The target is a GyrI-like domain-containing protein from Intrasporangiaceae.

Target sequence: MAGIEYVVKSLPPVRLVQTTGRVAHLSELGPTIGPAFQRLTGGLARAGVHVGPESLAWYDGDADGTTWGVGYPTSLETVDVEGAEVGDLPACERALTVVHRGSMATIGDAWRGLGEAVAARGLTGYGPCREVYLETPMDDPEAWVTELQQPVS

Starting nanobody, numbered sequentially along its chain: QVQLVESGGGSVQAGGSLRLSCAASGTLSSNFVMGWFRQAPGKEREGVAALGSYFSWTYYADSVKGRFTVSLDNAKNTVYLQMNSLKPEDTALYYCAAVDDTGDGLLSPESYDYWGQGTQVTVSA

Modelled complex:
């Protein structure tokens, strides 16, 4: 793969302070999650809840649909902020990962490329997969760095 | 407009294998989902397996998990259903289906807009 590196990793369990939802169409993910994430971040800030610099979205699905969540790693067991909850992502022994450098407008291309790489390796992807926002400079969305993590079996 | 053409059906003894193919023509969105369904005489059409193009997830009915594998060949716009360890109860007309975008109901026929004509699979004891 010219210029794209796919790396196999284990994934740790992660506790999140988050907001979650469902979508009927995958084209709705960005328009839905973006505003939800902004509301979460603002609500946590107003309540004085500390959040680290790193955040993530996750996606999970079964035959009945696709759910999503977005939030921040936390040591909290509960949170008293409207629209926020504490939840856990399970550990994963094996995930195929890729780093996306660019704006969220092209993140879908990166997910589809990762899916092709999983298939080319004879692997099967499952959820929850993770979209980890490593660098998110506010005034330069093209400089964002995001790691995509697809659990595989 | 999307057209789906299944092939690979046939007769096989129990314990055997078959591979179904579904060639898609026309334009699907980059978020498309394809699925396999089956209908035995006197029964309703049921979901068998599905594969979405966006995330690397596959979905299977409980009755086929571990025996059937769905896969996609993007270069040929073709989805496959590898059926191993076939049983007489797998006898049915198998349909390929597609939809431009769905986030739920992946094994529900009502979520799909495009359908093939079906290919018969017959498994004898």
């Amino acid at each position: 793969m010219a210029g794209i590196e796919y790396v196999v990793k284990s994934l740790p369990p992660v506790r999140l302070v988050q907001t979650t939802g469902r979508v009927a169409h995958l084209s709705e993910l960005g328009p839905t999650i973006g505003p939800a994430f902004q509301r979460l971040t603002g609500g946590l800030a107003r309540a004085g809840v500390h959040v680290g610099p790193e955040s993530l979205a996750w996606y999970d699905g079964d035959a009945d649909g696709t759910t999503w969540g977005v939030g921040y790693p936390t040591s909290l067991e509960t949170v008293d902020v409207e629209g926020a909850e504490v939840g856990d992502l399970p550990a994963c022994e094996r995930a195929l990962t890729v780093v996306h450098r660019g704006s969220m407008a092209t993140i879908g291309d990166a997910w589809r490329g990762l899916g092709e790489a999983v298939a080319a390796r004879g692997l099967t992807g499952y959820g929850p997969c993770r979209e980890v926002y490593l660098e998110t400079p506010m005034d330069d969305p093209e400089a964002w760095v995001t790691e995509l993590q697809q659990p595989v079996s | 407009q999307v057209q789906l053409v299944e092939s690979g059906g046939g007769s096989v003894q129990a314990g055997g294998s078959l591979r179904l193919s579904c060639a898609a023509s026309g334009t699907l969105s980059s978020n498309f989902v394809m699925g396999w369904f089956r209908q035995a005489p006197g029964k309703e059409r049921e979901g068998v397996a599905a594969l979405g193009s966006y995330f690397s997830w596959t979905y299977y009915a409980d009755s086929v998990k571990g025996r059937f594998t769905v896969s996609l060949d993007n270069a040929k716009n073709t989805v496959y259903l590898q059926m191993n360890s076939l049983k007489p109860e797998d006898t049915a007309l198998y349909y390929c289906a597609a939809v431009d975008d769905t986030g739920d109901g992946l094994l529900s026929p009502e979520s799909y807009d495009y359908w093939g004509q079906g290919t018969q699979v017959t498994v004898s004891a």

Every structure described here is computer-generated, and every effect on binding is predicted from those models rather than measured.

## Phe55→Leu/Trp57→Lys

This double substitution in the binder's CDR2 is predicted to be very harmful, so the starting design remains the running best. In that design, Phe55 lies against target Leu29, Tyr59, Trp111 and Cys129. Trp57 covers target Tyr59 to Gly61, Tyr126, Gly127 and Cys129, and hydrogen-bonds to Gln150. The mutant cannot be placed reliably on the target. Loss of aromatic surface against a largely nonpolar patch is a likely cause, although the two substitutions cannot be judged separately.

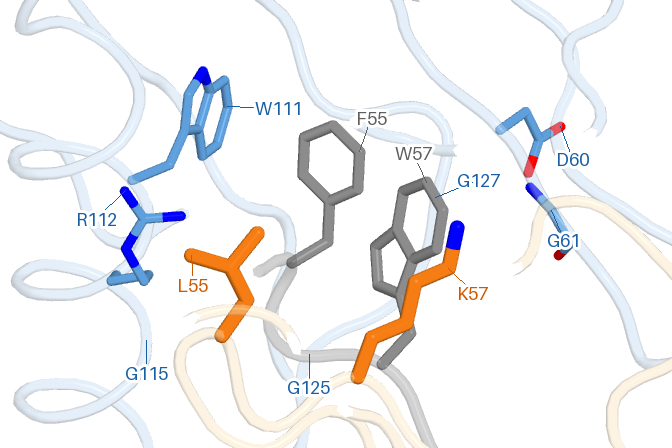
Phe55→Leu/Trp57→Lys overlaid on the earlier pose, with old side chains gray, new ones orange and target residues, including Asp60, Trp111 and Gly127, blue. Here and below, any dashes link polar atoms that lie close in one sampled model; the description keeps to bonds found in a majority of the models.

## Tyr54→Leu

Leucine at this CDR2 position is predicted to be harmful. The binder's Tyr54 reaches across target Leu26, Gly108, Trp111 and Arg112, all in helices. Leucine still meets Leu26 and Gly108 but gives up Trp111 and Arg112. Binder Ser30 also loses its packing against Arg112, while framework Asn74 gains packing against target Glu116. An aliphatic side chain seems to replace only part of what the broad ring supplies.

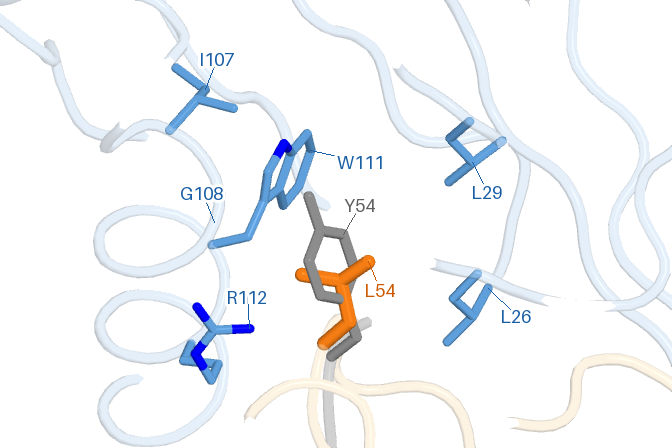
Tyr54→Leu beside target Leu26, Gly108, Trp111 and Arg112.

## Tyr54→Gly/Phe55→His

The prediction for this pair is strongly harmful. In the running best, both binder rings touch target Trp111 and its nonpolar surroundings, whereas the mutant has no dependable binding geometry. Glycine removes one ring and histidine makes the other smaller and more polar, so either could undermine the cluster.

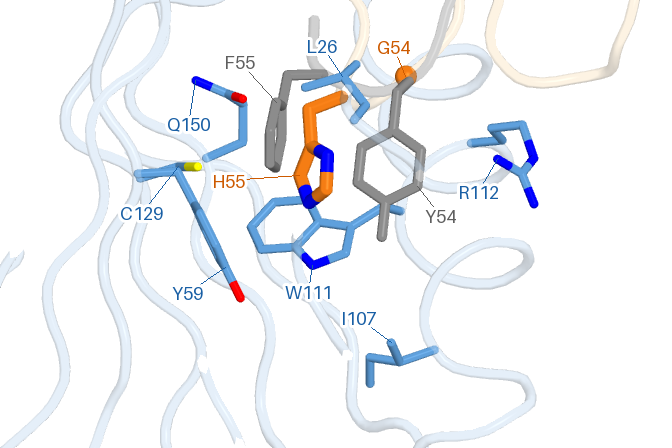
Tyr54→Gly/Phe55→His overlaid on the earlier pose near target Leu26, Tyr59, Trp111 and Cys129.

## Gly103→Pro

Proline at this point in CDR3 is predicted to be very harmful. Binder Gly103 recognizes the target through its main chain, which hydrogen-bonds to the backbones of Ala24 and Thr66. Proline has no amide hydrogen to donate and restricts backbone rotation. Either property could disrupt that pairing, but the mutant's placement is too uncertain to show how.

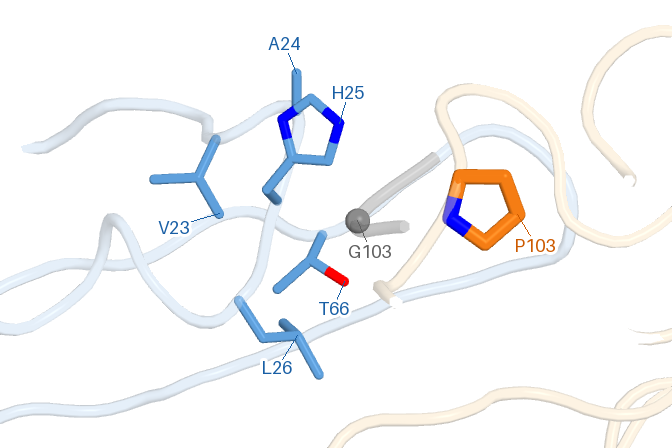
Gly103→Pro overlaid on the earlier pose near target Ala24, Leu26 and Thr66.

## Phe55→Met

This substitution is predicted to be severely harmful, and it leaves no trustworthy model of the complex. Methionine is hydrophobic, like the phenylalanine it replaces, but it is flexible and lacks a flat face. The site formed by target Leu29, Tyr59, Trp111 and Cys129 therefore appears to select for ring shape as well as nonpolar character.

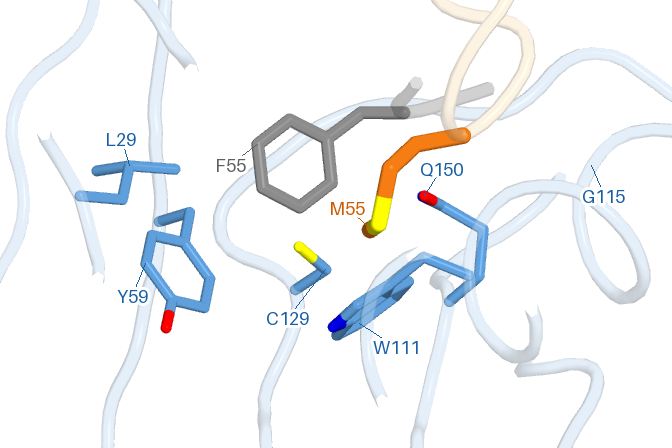
Phe55→Met overlaid on the earlier pose among target Leu29, Tyr59, Trp111 and Cys129.

## Tyr59→Phe

Removing the hydroxyl from the binder's own Tyr59, in CDR2, is predicted to be harmful. Either ring rests on target Gly61, Asp62 and Ala63, and the differences appear elsewhere. Hydrogen bonds from binder Asn31 to target Arg112 and from binder Trp57 to target Gln150 disappear, as does the packing of Tyr54 against Arg112. New contacts with target Leu26, Thr66 and Glu116 apparently do not compensate. The local contacts do not explain why the hydroxyl matters.

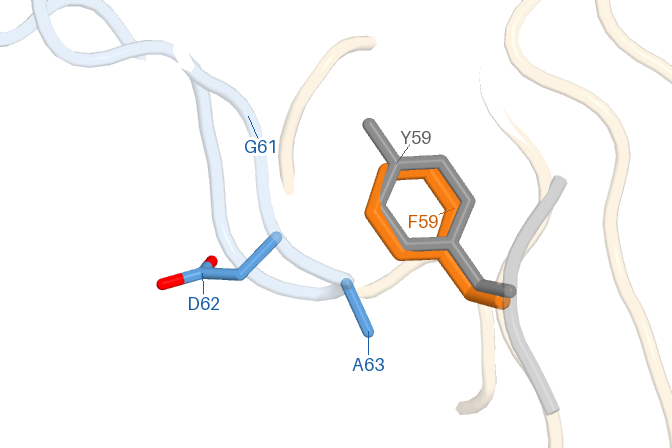
Binder Tyr59→Phe beside target Gly61, Asp62 and Ala63.

## Thr102→Tyr

A tyrosine at this CDR3 position is predicted to be harmful. Binder Thr102 only grazes target Ala24, His25 and Leu26, yet the mutant's position on the target becomes uncertain. A large ring may be hard to accommodate between binder Asp101 and Gly103, both of which hydrogen-bond to the target.

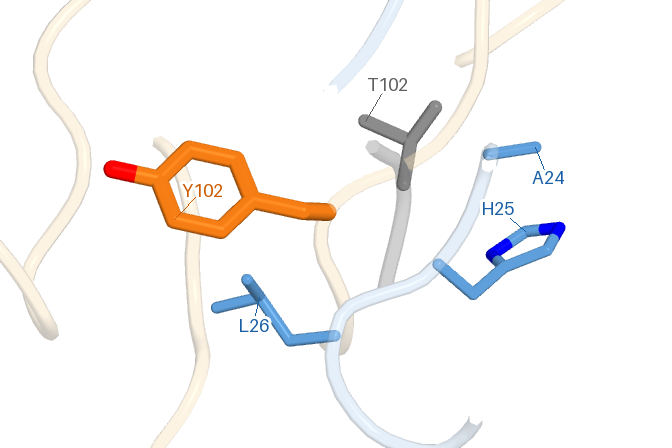
Thr102→Tyr beside target Ala24, His25 and Leu26.

## Tyr54→Ser

Serine in place of Tyr54 is predicted to be very harmful. It retains a hydroxyl but is far too short to span target Leu26, Gly108, Trp111 and Arg112, and no reliable complex emerges. The milder penalty for leucine suggests that nonpolar bulk is an important part of the tyrosine's contribution.

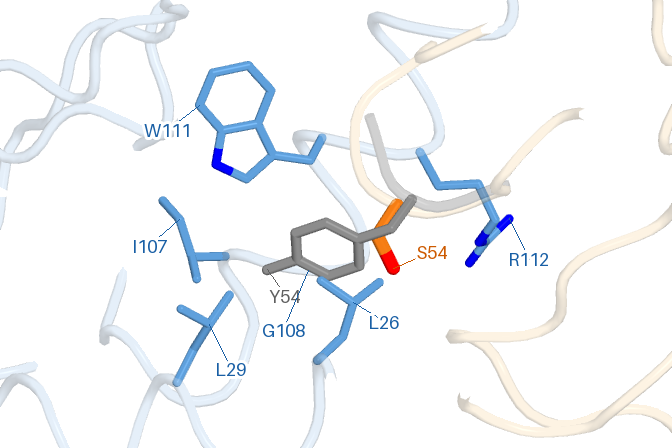
Tyr54→Ser near target Leu26, Gly108, Trp111 and Arg112.

## Tyr54→His

The histidine substitution is predicted to be strongly harmful. The mutant cannot be positioned with confidence, even though it still offers an aromatic ring. Imidazole is smaller and more polar than the tyrosine side chain, and probably a poor partner for target Leu26 and Trp111. Aromaticity alone does not seem sufficient here.

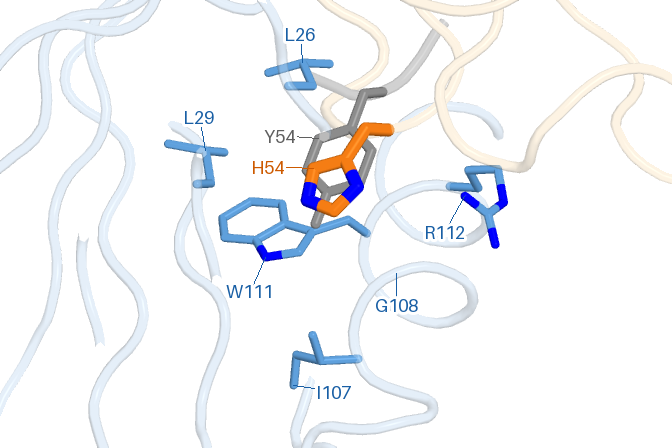
Tyr54→His with target Leu26, Gly108, Trp111 and Arg112.

## Trp57→Leu/Thr102→Leu

Together these substitutions are predicted to be harmless, but they bring no clear gain and are not kept. Leu57 touches only target Asp60 and Tyr126, giving up much of the tryptophan's footprint and its hydrogen bond to Gln150. Leu102 remains as peripheral as the threonine.

Elsewhere, binder Tyr59 gains a hydrogen bond to target Thr66, binder Asp104 forms a salt bridge with target Arg22, and binder Gly105 switches its backbone partner from Ala63 to Asp64. These adjustments may offset the loss. A residue with a broad footprint can thus be replaceable, at least alongside a second substitution.

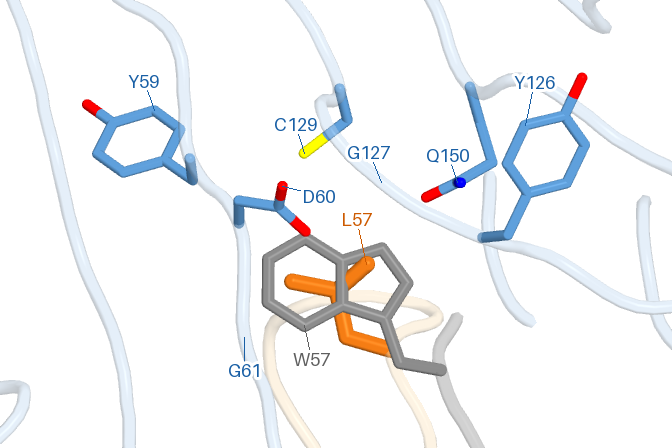
Trp57→Leu beside target Asp60, Tyr126, Cys129 and Gln150.

## Ser56→Gly/Asp104→Ser

This pair is predicted to be helpful, and the mutant becomes the running best. Binder Ser56 has a backbone hydrogen bond to target Gly125, whereas Gly56 makes no lasting contact. Asp104 rests on target Gly65, whereas Ser104 only brushes that region. Binder Tyr54, Phe55 and Trp57 also lose packing against target Arg112, Leu29 and Gly61, respectively.

These losses do not account for the improvement. Glycine might relieve strain in CDR2, or serine might reduce repulsion near target Asp62 and Asp64, but neither substitution can be credited alone.

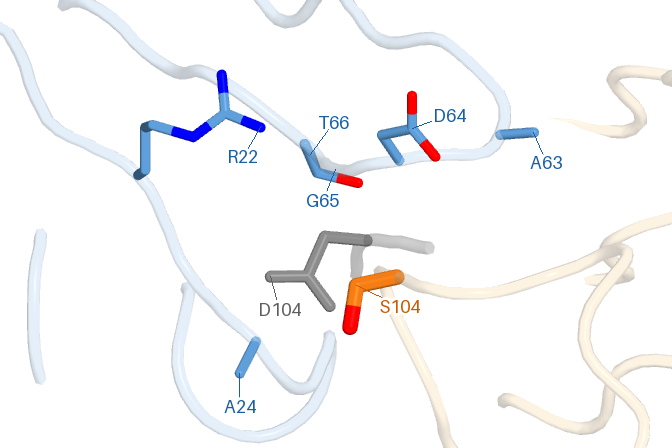
Asp104→Ser near target Ala24, Ala63, Asp64 and Gly65.

## Phe55→Ser

Made in the new running best, this substitution is predicted to be very harmful. Phe55 there still contacts target Tyr59, Trp111 and Cys129, while the serine mutant has no well-defined placement. A small polar group would leave those side chains uncovered, which agrees with the need for a ring inferred from methionine.

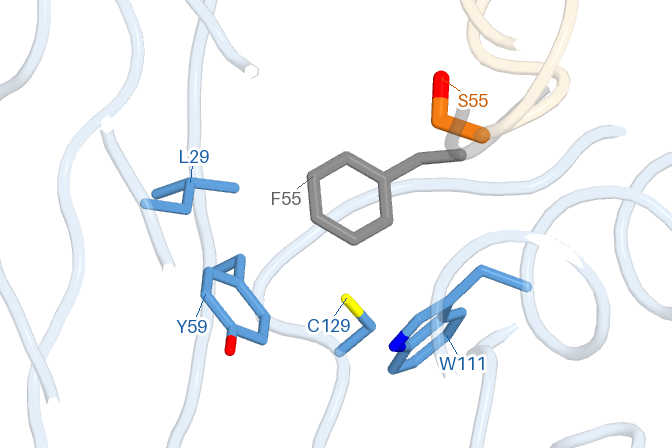
Phe55→Ser overlaid on the earlier pose among target Leu29, Tyr59, Trp111 and Cys129.

## Asn31→Lys/Gly103→Glu

Introducing these charges into CDR1 and CDR3 is predicted to be severely harmful. Lys31 touches target Leu26 as the asparagine does. Glu103 also reaches Leu26, but the glycine's backbone hydrogen bonds to target Ala24 and Thr66 are gone. Binder Asp101 rearranges its contacts around target Leu26 and Ser27, and binder Tyr59 loses Asp62 and Ala63. Disrupted backbone pairing is a plausible cause, though the lysine may contribute.

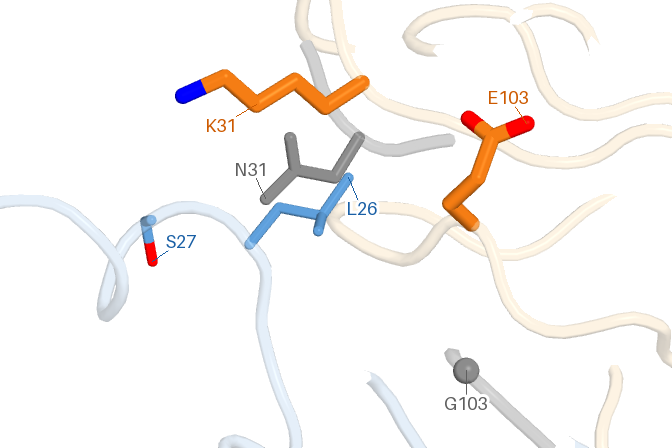
Asn31→Lys/Gly103→Glu near target Leu26 and Ser27, with the earlier binder overlaid on the new pose.

## Tyr54→Thr/Thr102→Ile

This combination is predicted to be very harmful, and the mutant's contacts cannot be assigned reliably. In the running best, Tyr54 lies against target Leu26, Gly108 and Trp111 and shares a backbone hydrogen bond with Arg112, while Thr102 hardly engages the target. The single substitutions at position 54 suggest that losing the ring could be enough, but the isoleucine's share is unknown.

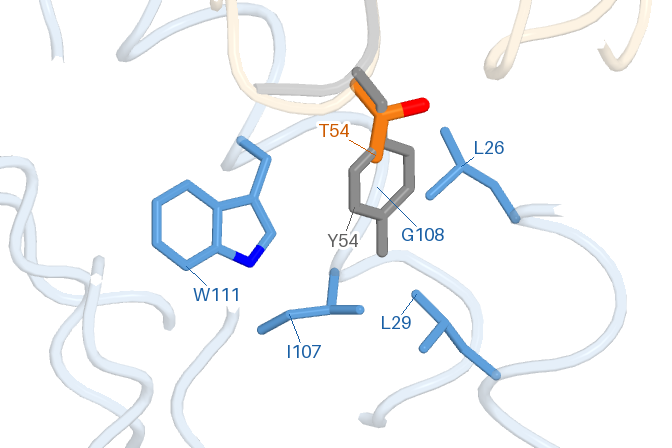
Tyr54→Thr beside target Leu26, Gly108 and Trp111.

## Thr102→Val

Exchanging the threonine hydroxyl for a methyl group is predicted to be harmful. Val102 skims target Ala24 and His25 but no longer Leu26, and binder Asp101 also loses its packing against Leu26. Binder Gly103 gains a backbone hydrogen bond to target Gly65, and Ser104 settles against target Asp64. The loop seems to adjust, but these mixed changes give no clear reason for the penalty.

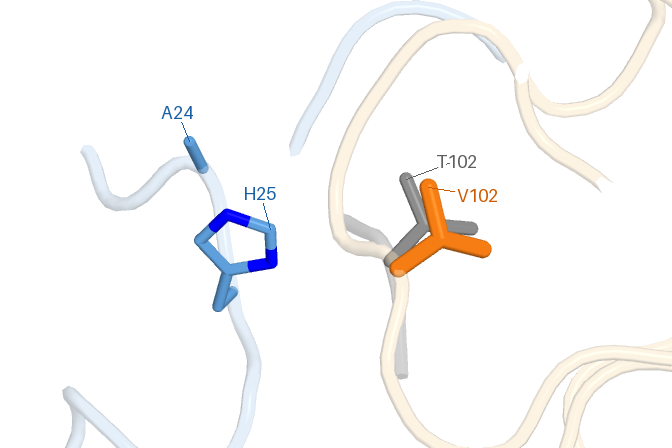
Thr102→Val beside target Ala24 and His25.

## Gly103→Ser

Serine at position 103 is predicted to be helpful and is carried into the running best. It keeps the backbone hydrogen bond to target Ala24, while its main chain pairs with Gly65 in place of Thr66. The new side chain hydrogen-bonds to Thr66 and to the backbones of Val23 and Ala24, and the residue now touches Leu26. Binder Asp101 loses its packing against that leucine, and Ser104 gains contact with target Asp64.

Unlike proline, serine preserves the amide hydrogen, and unlike glutamate it is small and neutral. It probably succeeds by satisfying nearby polar groups without displacing the loop.

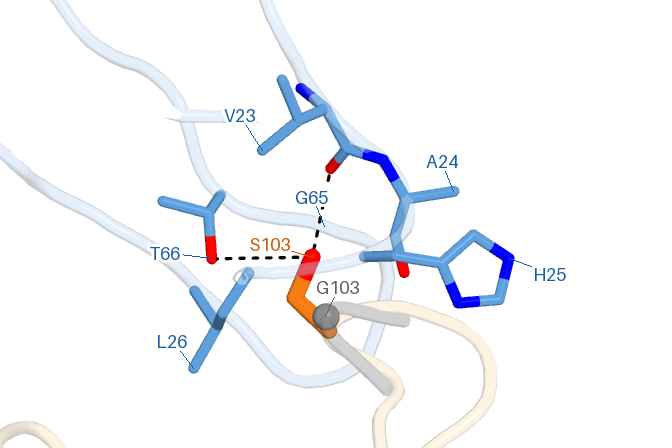
Gly103→Ser among target Val23, Ala24, Leu26, Gly65 and Thr66.

## Asp101→Glu/Ser104→Asn

Enlarging these two CDR3 side chains is predicted to be harmful. Like the aspartate, Glu101 rests on target His25 and hydrogen-bonds to the Ser27 side chain and the backbones of Leu26 and Ser27. A carboxylate suits such a site, since the start of a helix exposes backbone amides. Asn104 retains the serine's contact with target Asp64. The evident loss is the packing of binder Ser103 against Leu26, which hints at a small displacement that either substitution could cause.

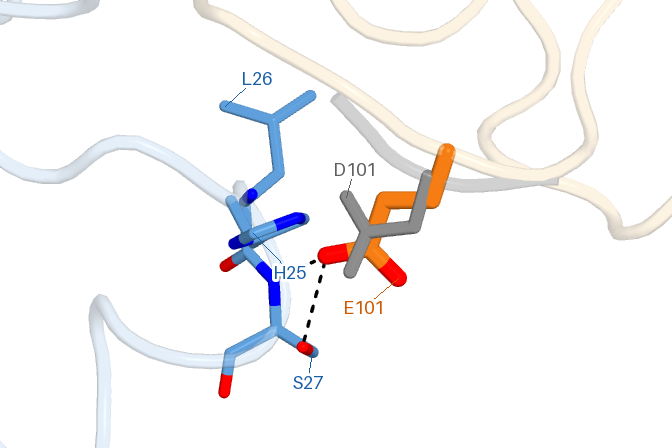
Asp101→Glu beside target His25, Leu26 and Ser27.

## Leu106→Phe

Phenylalanine at this CDR3 position is predicted to be helpful, and it joins the running best. It preserves the leucine's packing and backbone hydrogen bond with target Ala63 and extends onto Gly65, where the absence of a side chain may let a ring lie close to the backbone.

Binder Ser103 gains packing against target Val23 and pairs with the Thr66 backbone, giving up its backbone bond to Gly65 and its side-chain bond to Thr66. Binder Asp101 again packs against target Leu26, while Ser104 leaves Asp64. The benefit may come from both the wider coverage and the reseated loop.

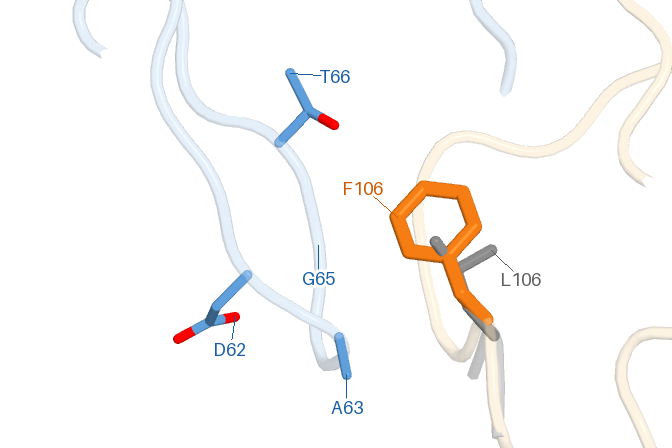
Leu106→Phe beside target Asp62, Ala63, Gly65 and Thr66.

## The resulting design

The best design overall is Ser56→Gly/Gly103→Ser/Asp104→Ser/Leu106→Phe. It is predicted to be a large improvement on the starting nanobody, and its interface is modelled with confidence.

Final sequence: QVQLVESGGGSVQAGGSLRLSCAASGTLSSNFVMGWFRQAPGKEREGVAALGSYFGWTYYADSVKGRFTVSLDNAKNTVYLQMNSLKPEDTALYYCAAVDDTSSGFLSPESYDYWGQGTQVTVSA

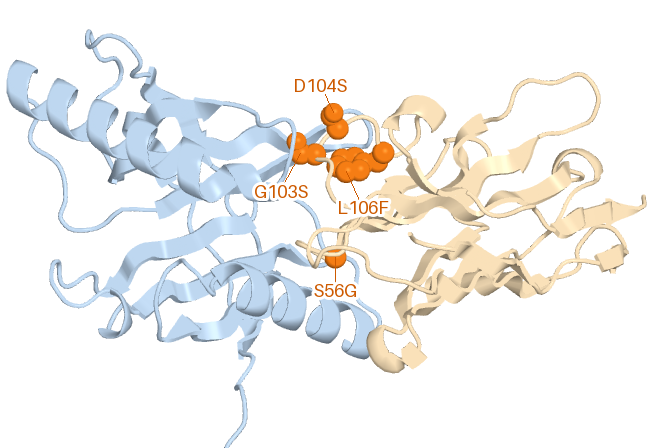
The whole final complex, with the target pale blue, the binder pale orange and the side chains that differ from the start shown as orange spheres.

## What this target wants

In CDR2, the predictions favor large aromatic side chains around target Trp111: tyrosine at binder position 54 and phenylalanine at 55. Small or polar replacements are best avoided, and even leucine at 54 or methionine at 55 falls short. Binder position 59 prefers tyrosine to phenylalanine. Trp57 covers a broad surface, although leucine is tolerated there in the company of Leu102.

In CDR3, the predictions favor close hydrogen bonding to the target's backbone. Asp101 supplies a carboxylate at target Leu26 and Ser27, Ser103 a small hydroxyl at Val23 and Ala24, and Phe106 a ring over Ala63 and Gly65. Position 103 should avoid proline and probably long, charged side chains. Gly56 and Ser104 are favored as a pair, whereas Glu101 with Asn104 is not. Threonine at 102 is preferred to valine or tyrosine, so even a position that scarcely meets the target should not be assumed free to vary.